Fitting a minibinder to a DUF309 protein

A tryptophan, its broad ring offering a surface for nonpolar side chains, sat on one helix of our target, a DUF309 domain-containing protein from Planctomycetota. The site also held smaller hydrophobic residues, a glutamate, and several arginines and lysines. Every structure and outcome here was computed, and none was measured in a laboratory.

The target sequence: MPPEGLSLHDERAGWLEGVRLFNDGHFFEAHNAWEEIWHRVTDRRREKFYRAVIQAAVTLELLRRGRAVGVRQVYVSCLKLFEGLPETFMGLHIPGFVAKLRHAIEPVIEDLETRTTRIDPTRLFAIELEYDAFADSRNGEAARIERDPAAGCPETDGAAPPK

The starting minibinder, 87 residues long: MSEEEEEEIEKELLKEMLEELRNSTLSEVIEIVKKYKEKFREQGSYDIYYLLLSALDEMNEDRSDEKIREVKERIIGQLEAVLEELS

Modelled complex:
Amino acid sequence: MPPEGLSLHDERAGWLEGVRLFNDGHFFEAHNAWEEIWHRVTDRRREKFYRAVIQAAVTLELLRRGRAVGVRQVYVSCLKLFEGLPETFMGLHIPGFVAKLRHAIEPVIEDLETRTTRIDPTRLFAIELEYDAFADSRNGEAARIERDPAAGCPETDGAAPPK
Amino acid sequence: MSEEEEEEIEKELLKEMLEELRNSTLSEVIEIVKKYKEKFREQGSYDIYYLLLSALDEMNEDRSDEKIREVKERIIGQLEAVLEELS
């Protein structure tokens, strides 16, 4: 059963909150923020995008926790989710993001025999958004989003996932 | 619960799921994956959770025996690799 509707204002707020958390190095919290909105998004491409960035955050969290097998497995899954999306989507230049993610986990994927991970903080990176994917629709559903069919988000209420 | 205790619970879940999958018929695979997806989510094993979620999407899009067999064998290998790393 799908949850009650998610306004574009709330979606935007949750998207940006996850970006903020990711950029602060709080990868587990970033994935939680995106998970709270992902299952409520009905647009097929945005739903796939959220799954991809959720798994990118999980990949980095697994790296921090020393789970090399999980890093490799989730990274591959994340790459498959990005396939078929526009090169720039949701404000994100996806090939650039993927290149930075690969660089951050490079020691684990270059040596499949490694059983240890060590985070190299100089390889961590920030998400840089080139545009606001919700800007054209912030006053309702009458506006069209040129690269994203969904419209604006309301203020976030900050609900945390169960755990 | 200590980190060591959580790891032991995770190992036991991995062993349980592997046992069920190895002994399953193809018709049982989807329900086994659904059951353990929730158990690993509750455990906080998010690497496994997202792999099982992806597997369910594949089998929902293609219910053929060939696809289900492929997914079953891939999951078994993926779970074995995680268990070996934890051991």
């Amino acid at each position: 059963m799908p949850p009650e509707g998610l306004s574009l204002h709330d979606e935007r707020a949750g998207w940006l909150e996850g970006v903020r958390l990711f950029n602060d190095g709080h990868f587990f919290e970033a994935h939680n923020a995106w998970e709270e909105i992902w299952h409520r998004v009905t647009d097929r491409r945005r739903e796939k995008f959220y799954r991809a960035v959720i798994q990118a955050a999980v990949t980095l969290e697994l790296l921090r926790r020393g789970r090399a097998v999980g890093v490799r497995q989730v990274y591959v899954s994340c790459l498959k989710l990005f396939e078929g999306l526009p090169e720039t989507f949701m404000g994100l230049h996806i090939p650039g993001f993927v290149a930075k993610l690969r660089h951050a986990i490079e020691p684990v994927i270059e040596d499949l025999e490694t059983r240890t991970t060590r985070i190299d903080p100089t390889r961590l990176f920030a998400i840089e958004l080139e545009y606001d994917a919700f800007a054209d629709s912030r006053n309702g559903e009458a506006a069209r989003i040129e690269r994203d069919p969904a419209a604006g988000c309301p203020e976030t209420d900050g609900a945390a996932p169960p755990k | 619960m200590s980190e060591e205790e959580e790891e032991e619970i995770e190992k036991e879940l991995l062993k349980e799921m592997l046992e069920e999958l190895r002994n399953s018929t193809l018709s049982e695979v989807i329900e086994i994956v659904k059951k353990y997806k929730e158990k690993f989510r509750e455990q906080g094993s998010y690497d496994i959770y997202y792999l099982l979620l992806s597997a369910l999407d594949e089998m929902n899009e293609d219910r053929s025996d060939e696809k289900i067999r492929e997914v079953k064998e891939r999951i078994i290998g993926q779970l074995e690799a995680v268990l070996e790393e934890l051991s």

The binder met the target mainly through its third and fourth helices. Each candidate was made from the best design so far, called the reference, and compared with it.

For this binder, Ala81Gly was predicted to hinder binding. The alanine, on the fourth helix, had rested against target Val69, which glycine hardly reached. Losing that methyl group probably cost some packing, and glycine may also have loosened the helix. The edit was dropped.

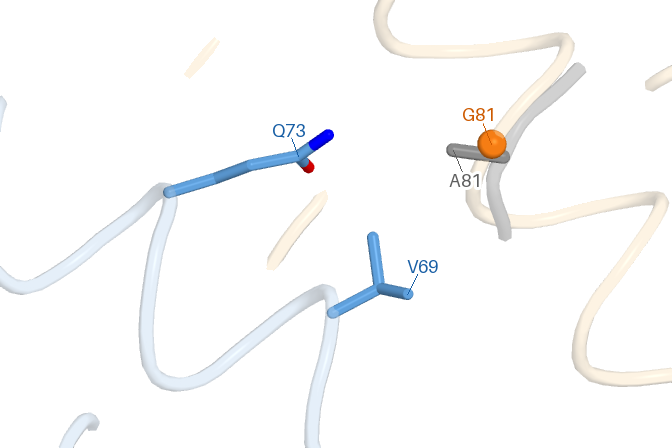
Ala81Gly is shown beside target Val69 and Gln73, with the old side chain gray, the new one orange and target residues blue. Dashes in these pictures mark polar contacts in a single prediction; only those that persist from model to model count as bonds in the text.

Next came Leu51Tyr, and its computed effect on binding was unfavorable. On the third helix, leucine and tyrosine both lay against target Gln73. Binder Tyr46 gained contact with target His31, but binder Gln78 lost its backbone hydrogen bond to target Gln73, perhaps because the larger ring shifted the fit. Leucine stayed.

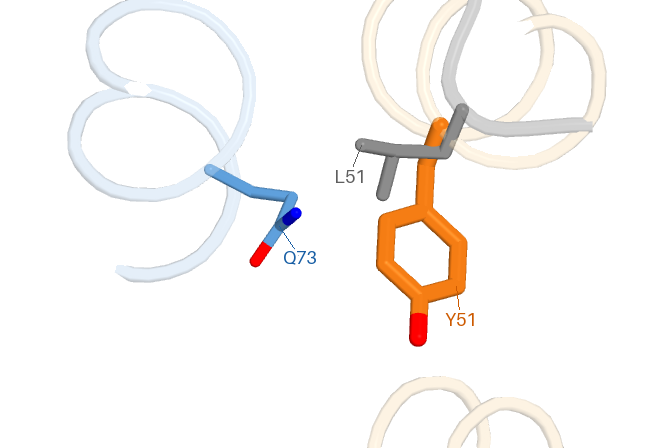
Leu51Tyr is shown with target Gln73.

The candidate combining Tyr50Glu and Leu51Phe had modelled binding far weaker than that of the reference. Binder Tyr50 had nestled among target His31, Ile54, Gln55 and Val58 while hydrogen bonding to target Glu35. Glutamate touched and hydrogen bonded to target Gln55, but gave up the other packing and brought a negative charge near Glu35. Phenylalanine still met target Gln73, while the backbone bond from binder Gln78 again disappeared. Either edit could have contributed, and neither was kept.

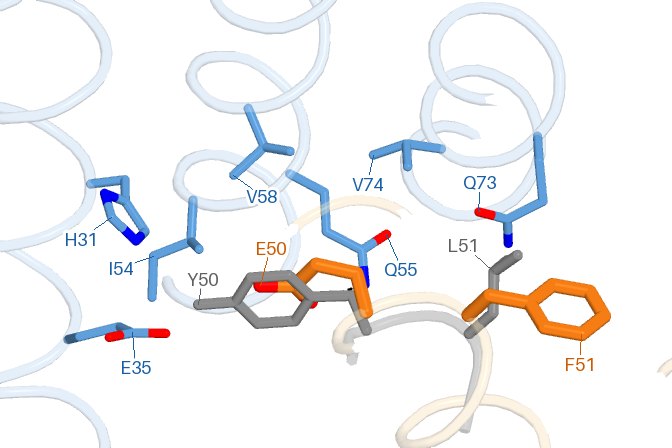
Tyr50Glu and Leu51Phe are shown with target His31, Glu35, Ile54, Gln55, Val58 and Gln73.

The takeaway for Tyr50Asp was that predicted binding deteriorated. Aspartate lost the ring's packing and its hydrogen bond, and it too sat near the like charge of target Glu35. Both acidic replacements suggested that this partly hydrophobic patch preferred a large, uncharged side chain. Tyrosine remained.

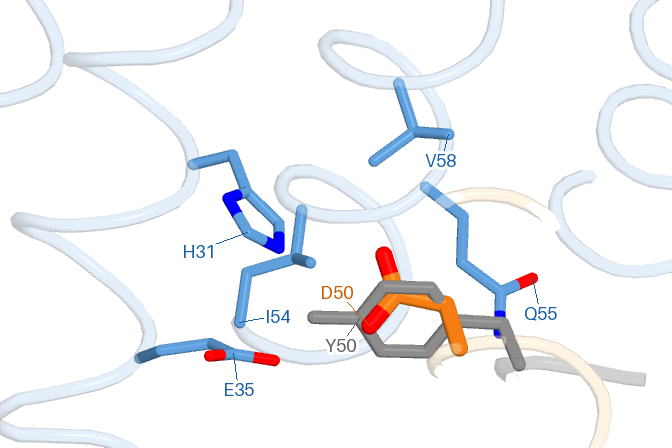
Tyr50Asp is shown among target His31, Glu35, Ile54, Gln55 and Val58.

The consequence of Glu85Arg was greatly weakened binding in the prediction. Near the end of the fourth helix, the glutamate had lain against target Arg67 and Val69 and hydrogen bonded to the backbone of target Ala68 and Val69. Arginine held no lasting contact, plausibly because it cannot accept bonds from backbone amides and shares the charge of Arg67. Despite a new salt bridge from binder Arg41 to target Glu35, the candidate was set aside.

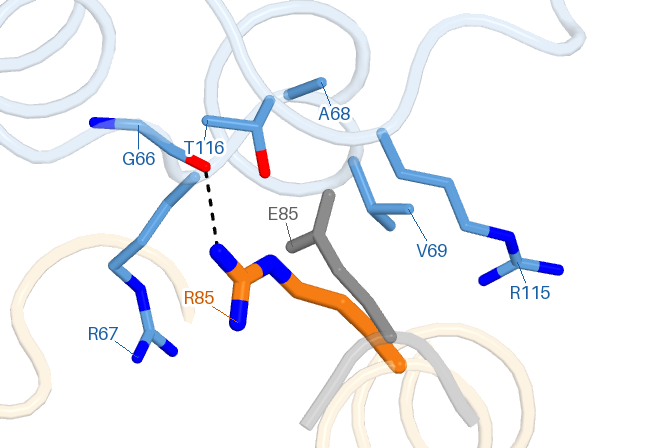
Glu85Arg is shown with target Gly66, Arg67, Ala68 and Val69.

For this binder, Ser54Asp and Val82Ile together were expected to help binding. On the third helix, serine had only grazed target Ser77, whereas aspartate hydrogen bonded to it and formed a salt bridge with target Arg51. On the fourth, the larger isoleucine settled against target Val69, which valine had scarcely reached. Binder Tyr50 also gained contact with the target's tryptophan, Trp38. Charge pairing and packing may both have helped, but their shares could not be separated. This candidate became the reference.

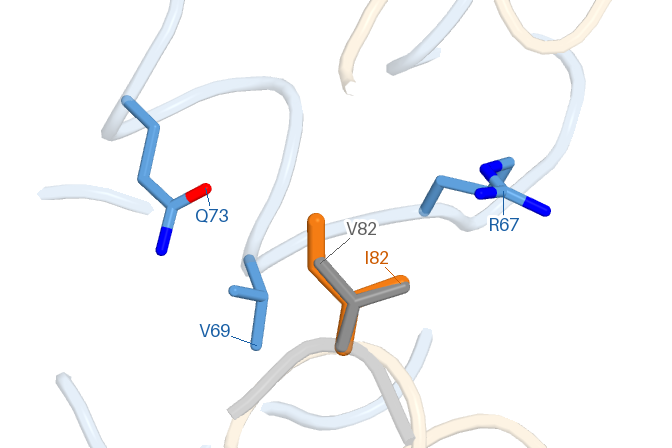
Val82Ile is shown with target Arg67, Val69 and Gln73.

With Asp57Glu, the computed effect on binding was neutral. The longer acid, on the third helix, lost aspartate's salt bridge to target Arg51. New hydrogen bonds, from binder Asp54 to target Gln55 and from binder Gln78 to target Gln73, may have compensated. The reference kept aspartate.

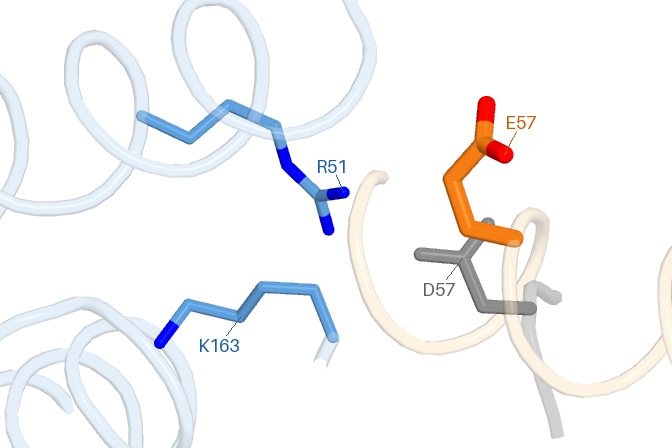
Asp57Glu is shown with target Arg51 and Lys163.

The candidate carrying Glu84Gly and Leu86Tyr was predicted to bind far more weakly than the reference. Both fourth-helix positions had been marginal to the interface. Glycine now made a backbone hydrogen bond to target Arg115, and tyrosine a hydrogen bond to target Arg67, but binder Glu85 lost its packing against Arg67. These contacts hardly explained so large a drop, though glycine may have frayed the helix end. Both edits were discarded.

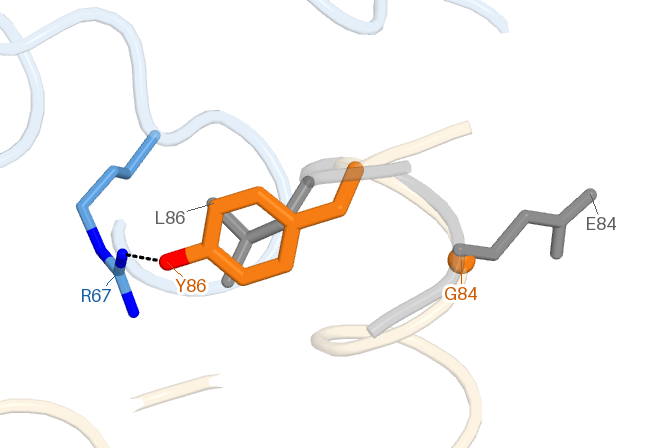
Leu86Tyr and Glu84Gly are shown with target Arg67.

For Asp47Tyr with Leu51Met, the takeaway was that modelled binding deteriorated sharply. The third-helix aspartate had lain against target Leu62 and Gly70 and formed a salt bridge with target Arg67. Tyrosine extended that packing to target Val74 but replaced the bridge with a hydrogen bond. Methionine largely let go of target Gln73, and binder Ile82 came off target Val69. Crowding by the ring or a looser fit from methionine could have been responsible, and neither edit went forward.

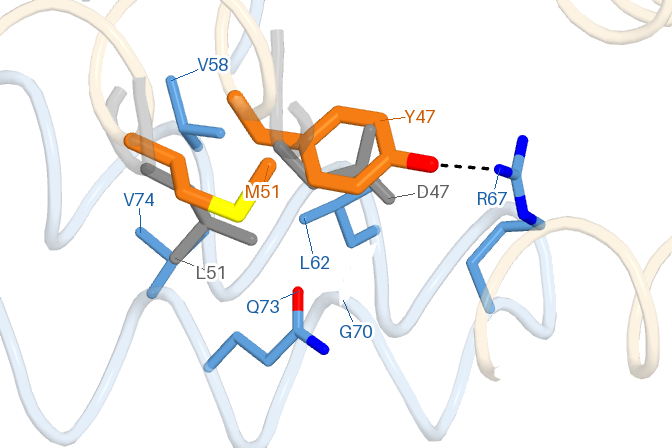
Asp47Tyr and Leu51Met are shown with target Leu62, Arg67, Gly70, Gln73 and Val74.

The predicted consequence of Leu53Glu was weakened binding. From the third helix, leucine had pressed against target Trp38 and Arg51, while glutamate merely brushed target Trp38 and His39. A carboxylate was presumably a poor partner for the tryptophan's nonpolar face. The reference stood.

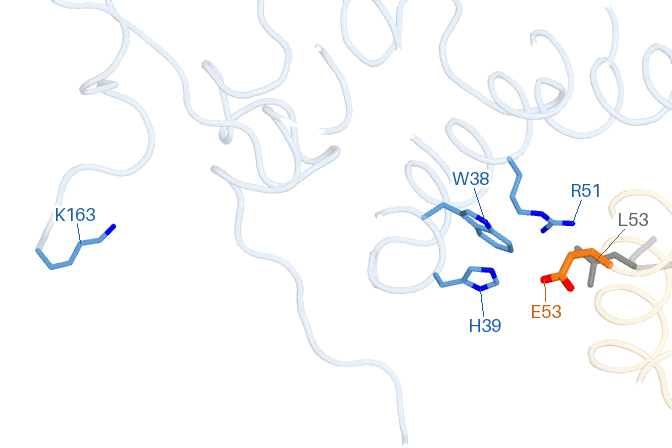
Leu53Glu is shown with target Trp38, His39 and Arg51.

For this binder, Asp47Gly helped binding in the computation. Glycine gave up the salt bridge to target Arg67 and only skimmed target Val58, Leu62 and Val74. Elsewhere, binder Leu51 gained packing on target Val74 and binder Asp54 a hydrogen bond to target Gln55, although binder Leu53 and Ile82 lost some packing. Removing the side chain may have let the third helix seat better, a reading consistent with the earlier tyrosine candidate. This became the reference.

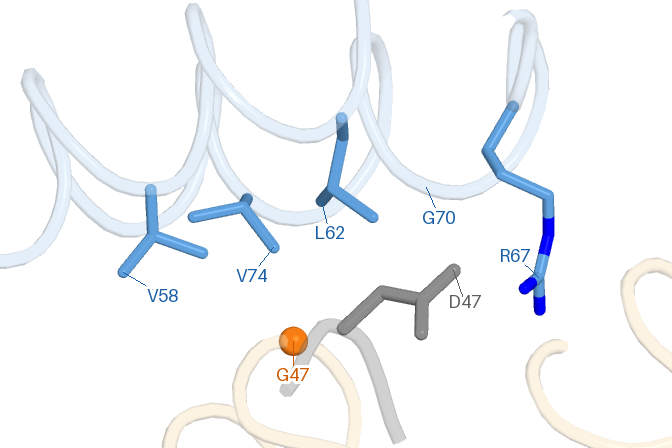
Asp47Gly is shown with target Val58, Leu62, Arg67, Gly70 and Val74.

Then came Arg41Tyr, with a neutral effect on predicted binding. On the second helix, arginine had made only glancing contact with target Glu35, and tyrosine hydrogen bonded to it. That bond apparently added little, and the edit was not kept.

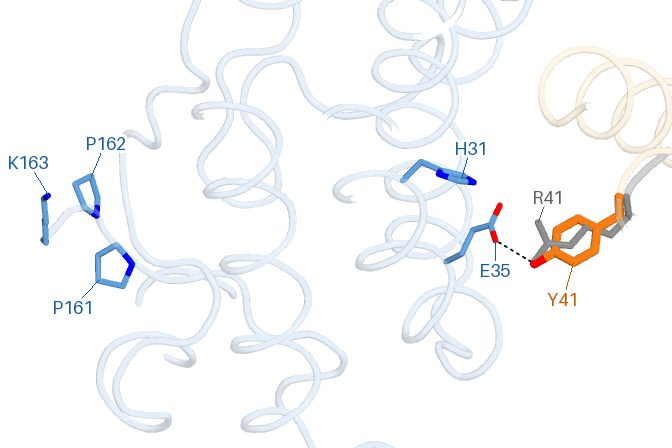
Arg41Tyr is shown with target residues including His31 and Glu35.

The candidate with Arg41Gln and Asp54Arg had weaker computed binding than the reference. Glutamine found no stable partner. At binder position 54, arginine gave up the salt bridge to target Arg51 and the hydrogen bonds to target Gln55 and Ser77, and lay against the like-charged target Lys80. Reversing the charge in this basic patch seemed the likelier cause, although it was not tested alone. Both edits were dropped.

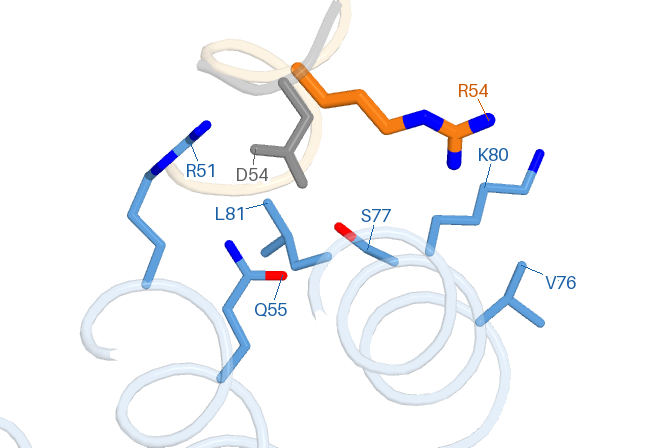
Asp54Arg is shown with target Arg51, Gln55, Ser77 and Lys80.

The takeaway for Leu53Ile was that predicted binding improved. Isoleucine, like leucine and unlike glutamate, kept a nonpolar surface against target Trp38. Farther along the helix, binder Asp57 and Glu61 gained salt bridges to target Arg44, and Asp57 also packed against target Arg51. The different branching may have nudged those acids toward their partners. This candidate became the reference.

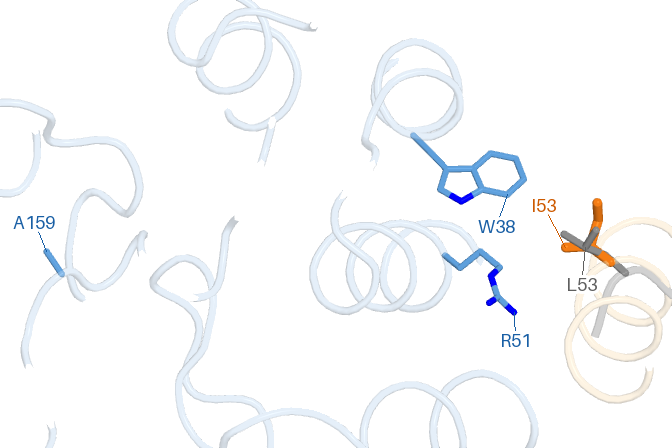
Leu53Ile is shown with target Trp38, Arg51 and Ala159.

The modelled consequence of Arg41Lys was preserved binding. In this reference, the arginine formed a salt bridge with target Glu35, whereas lysine made no persistent contact. As with tyrosine, the position seemed to matter little, and arginine stayed.

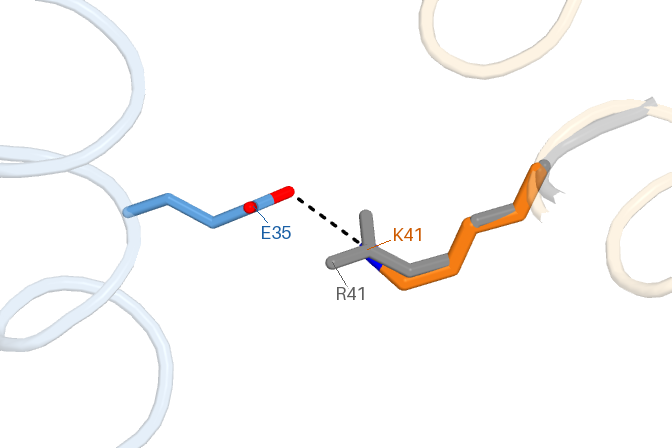
Arg41Lys is shown with target Glu35.

The best design overall therefore carried Asp47Gly, Leu53Ile, Ser54Asp and Val82Ile. It was predicted to bind far better than the starting design, and its interface was modelled with confidence.

Its sequence: MSEEEEEEIEKELLKEMLEELRNSTLSEVIEIVKKYKEKFREQGSYGIYYLLIDALDEMNEDRSDEKIREVKERIIGQLEAILEELS

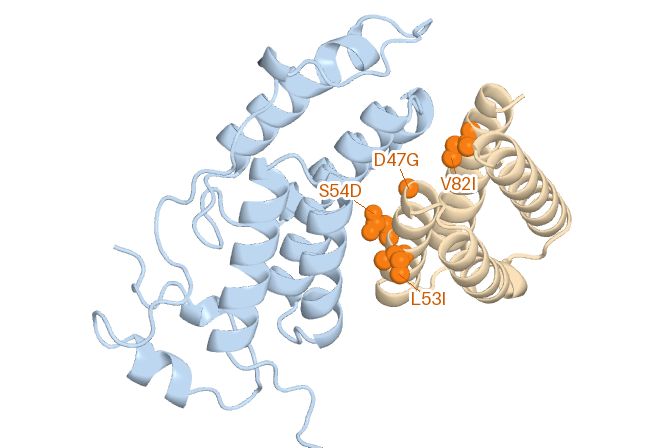
The whole final complex is shown with the target pale blue, the binder pale orange and the side chains that differ from the start as orange spheres.

So what did this target want from a binder? On the third helix, the predictions favored a tyrosine at position 50, set against target Trp38, Ile54 and Gln55 and hydrogen bonded to target Glu35. Beside it they favored aliphatic side chains, with binder Leu51 on target Gln73 and Val74 and binder Ile53 on target Trp38, and they preferred glycine at binder position 47.

Around that core, the predictions favored acids. Binder Asp54 paired with target Arg51, and binder Asp57, Glu58 and Glu61 met the basic patch formed by target Arg44, Lys48, Arg51 and Lys80. On the fourth helix, binder Glu85 held target Arg67 and the adjoining backbone, while binder Ile82, never tested alone, ended up against target Gln73. Binder position 41 tolerated tyrosine or lysine, and position 57 either acid.

The predictions argued against acids at binder positions 50 and 53, an aromatic ring at 51, glycine at 81 and arginine at 85. From paired edits only, they also cautioned against arginine at 54, tyrosine at 47, and glycine at 84 together with tyrosine at 86.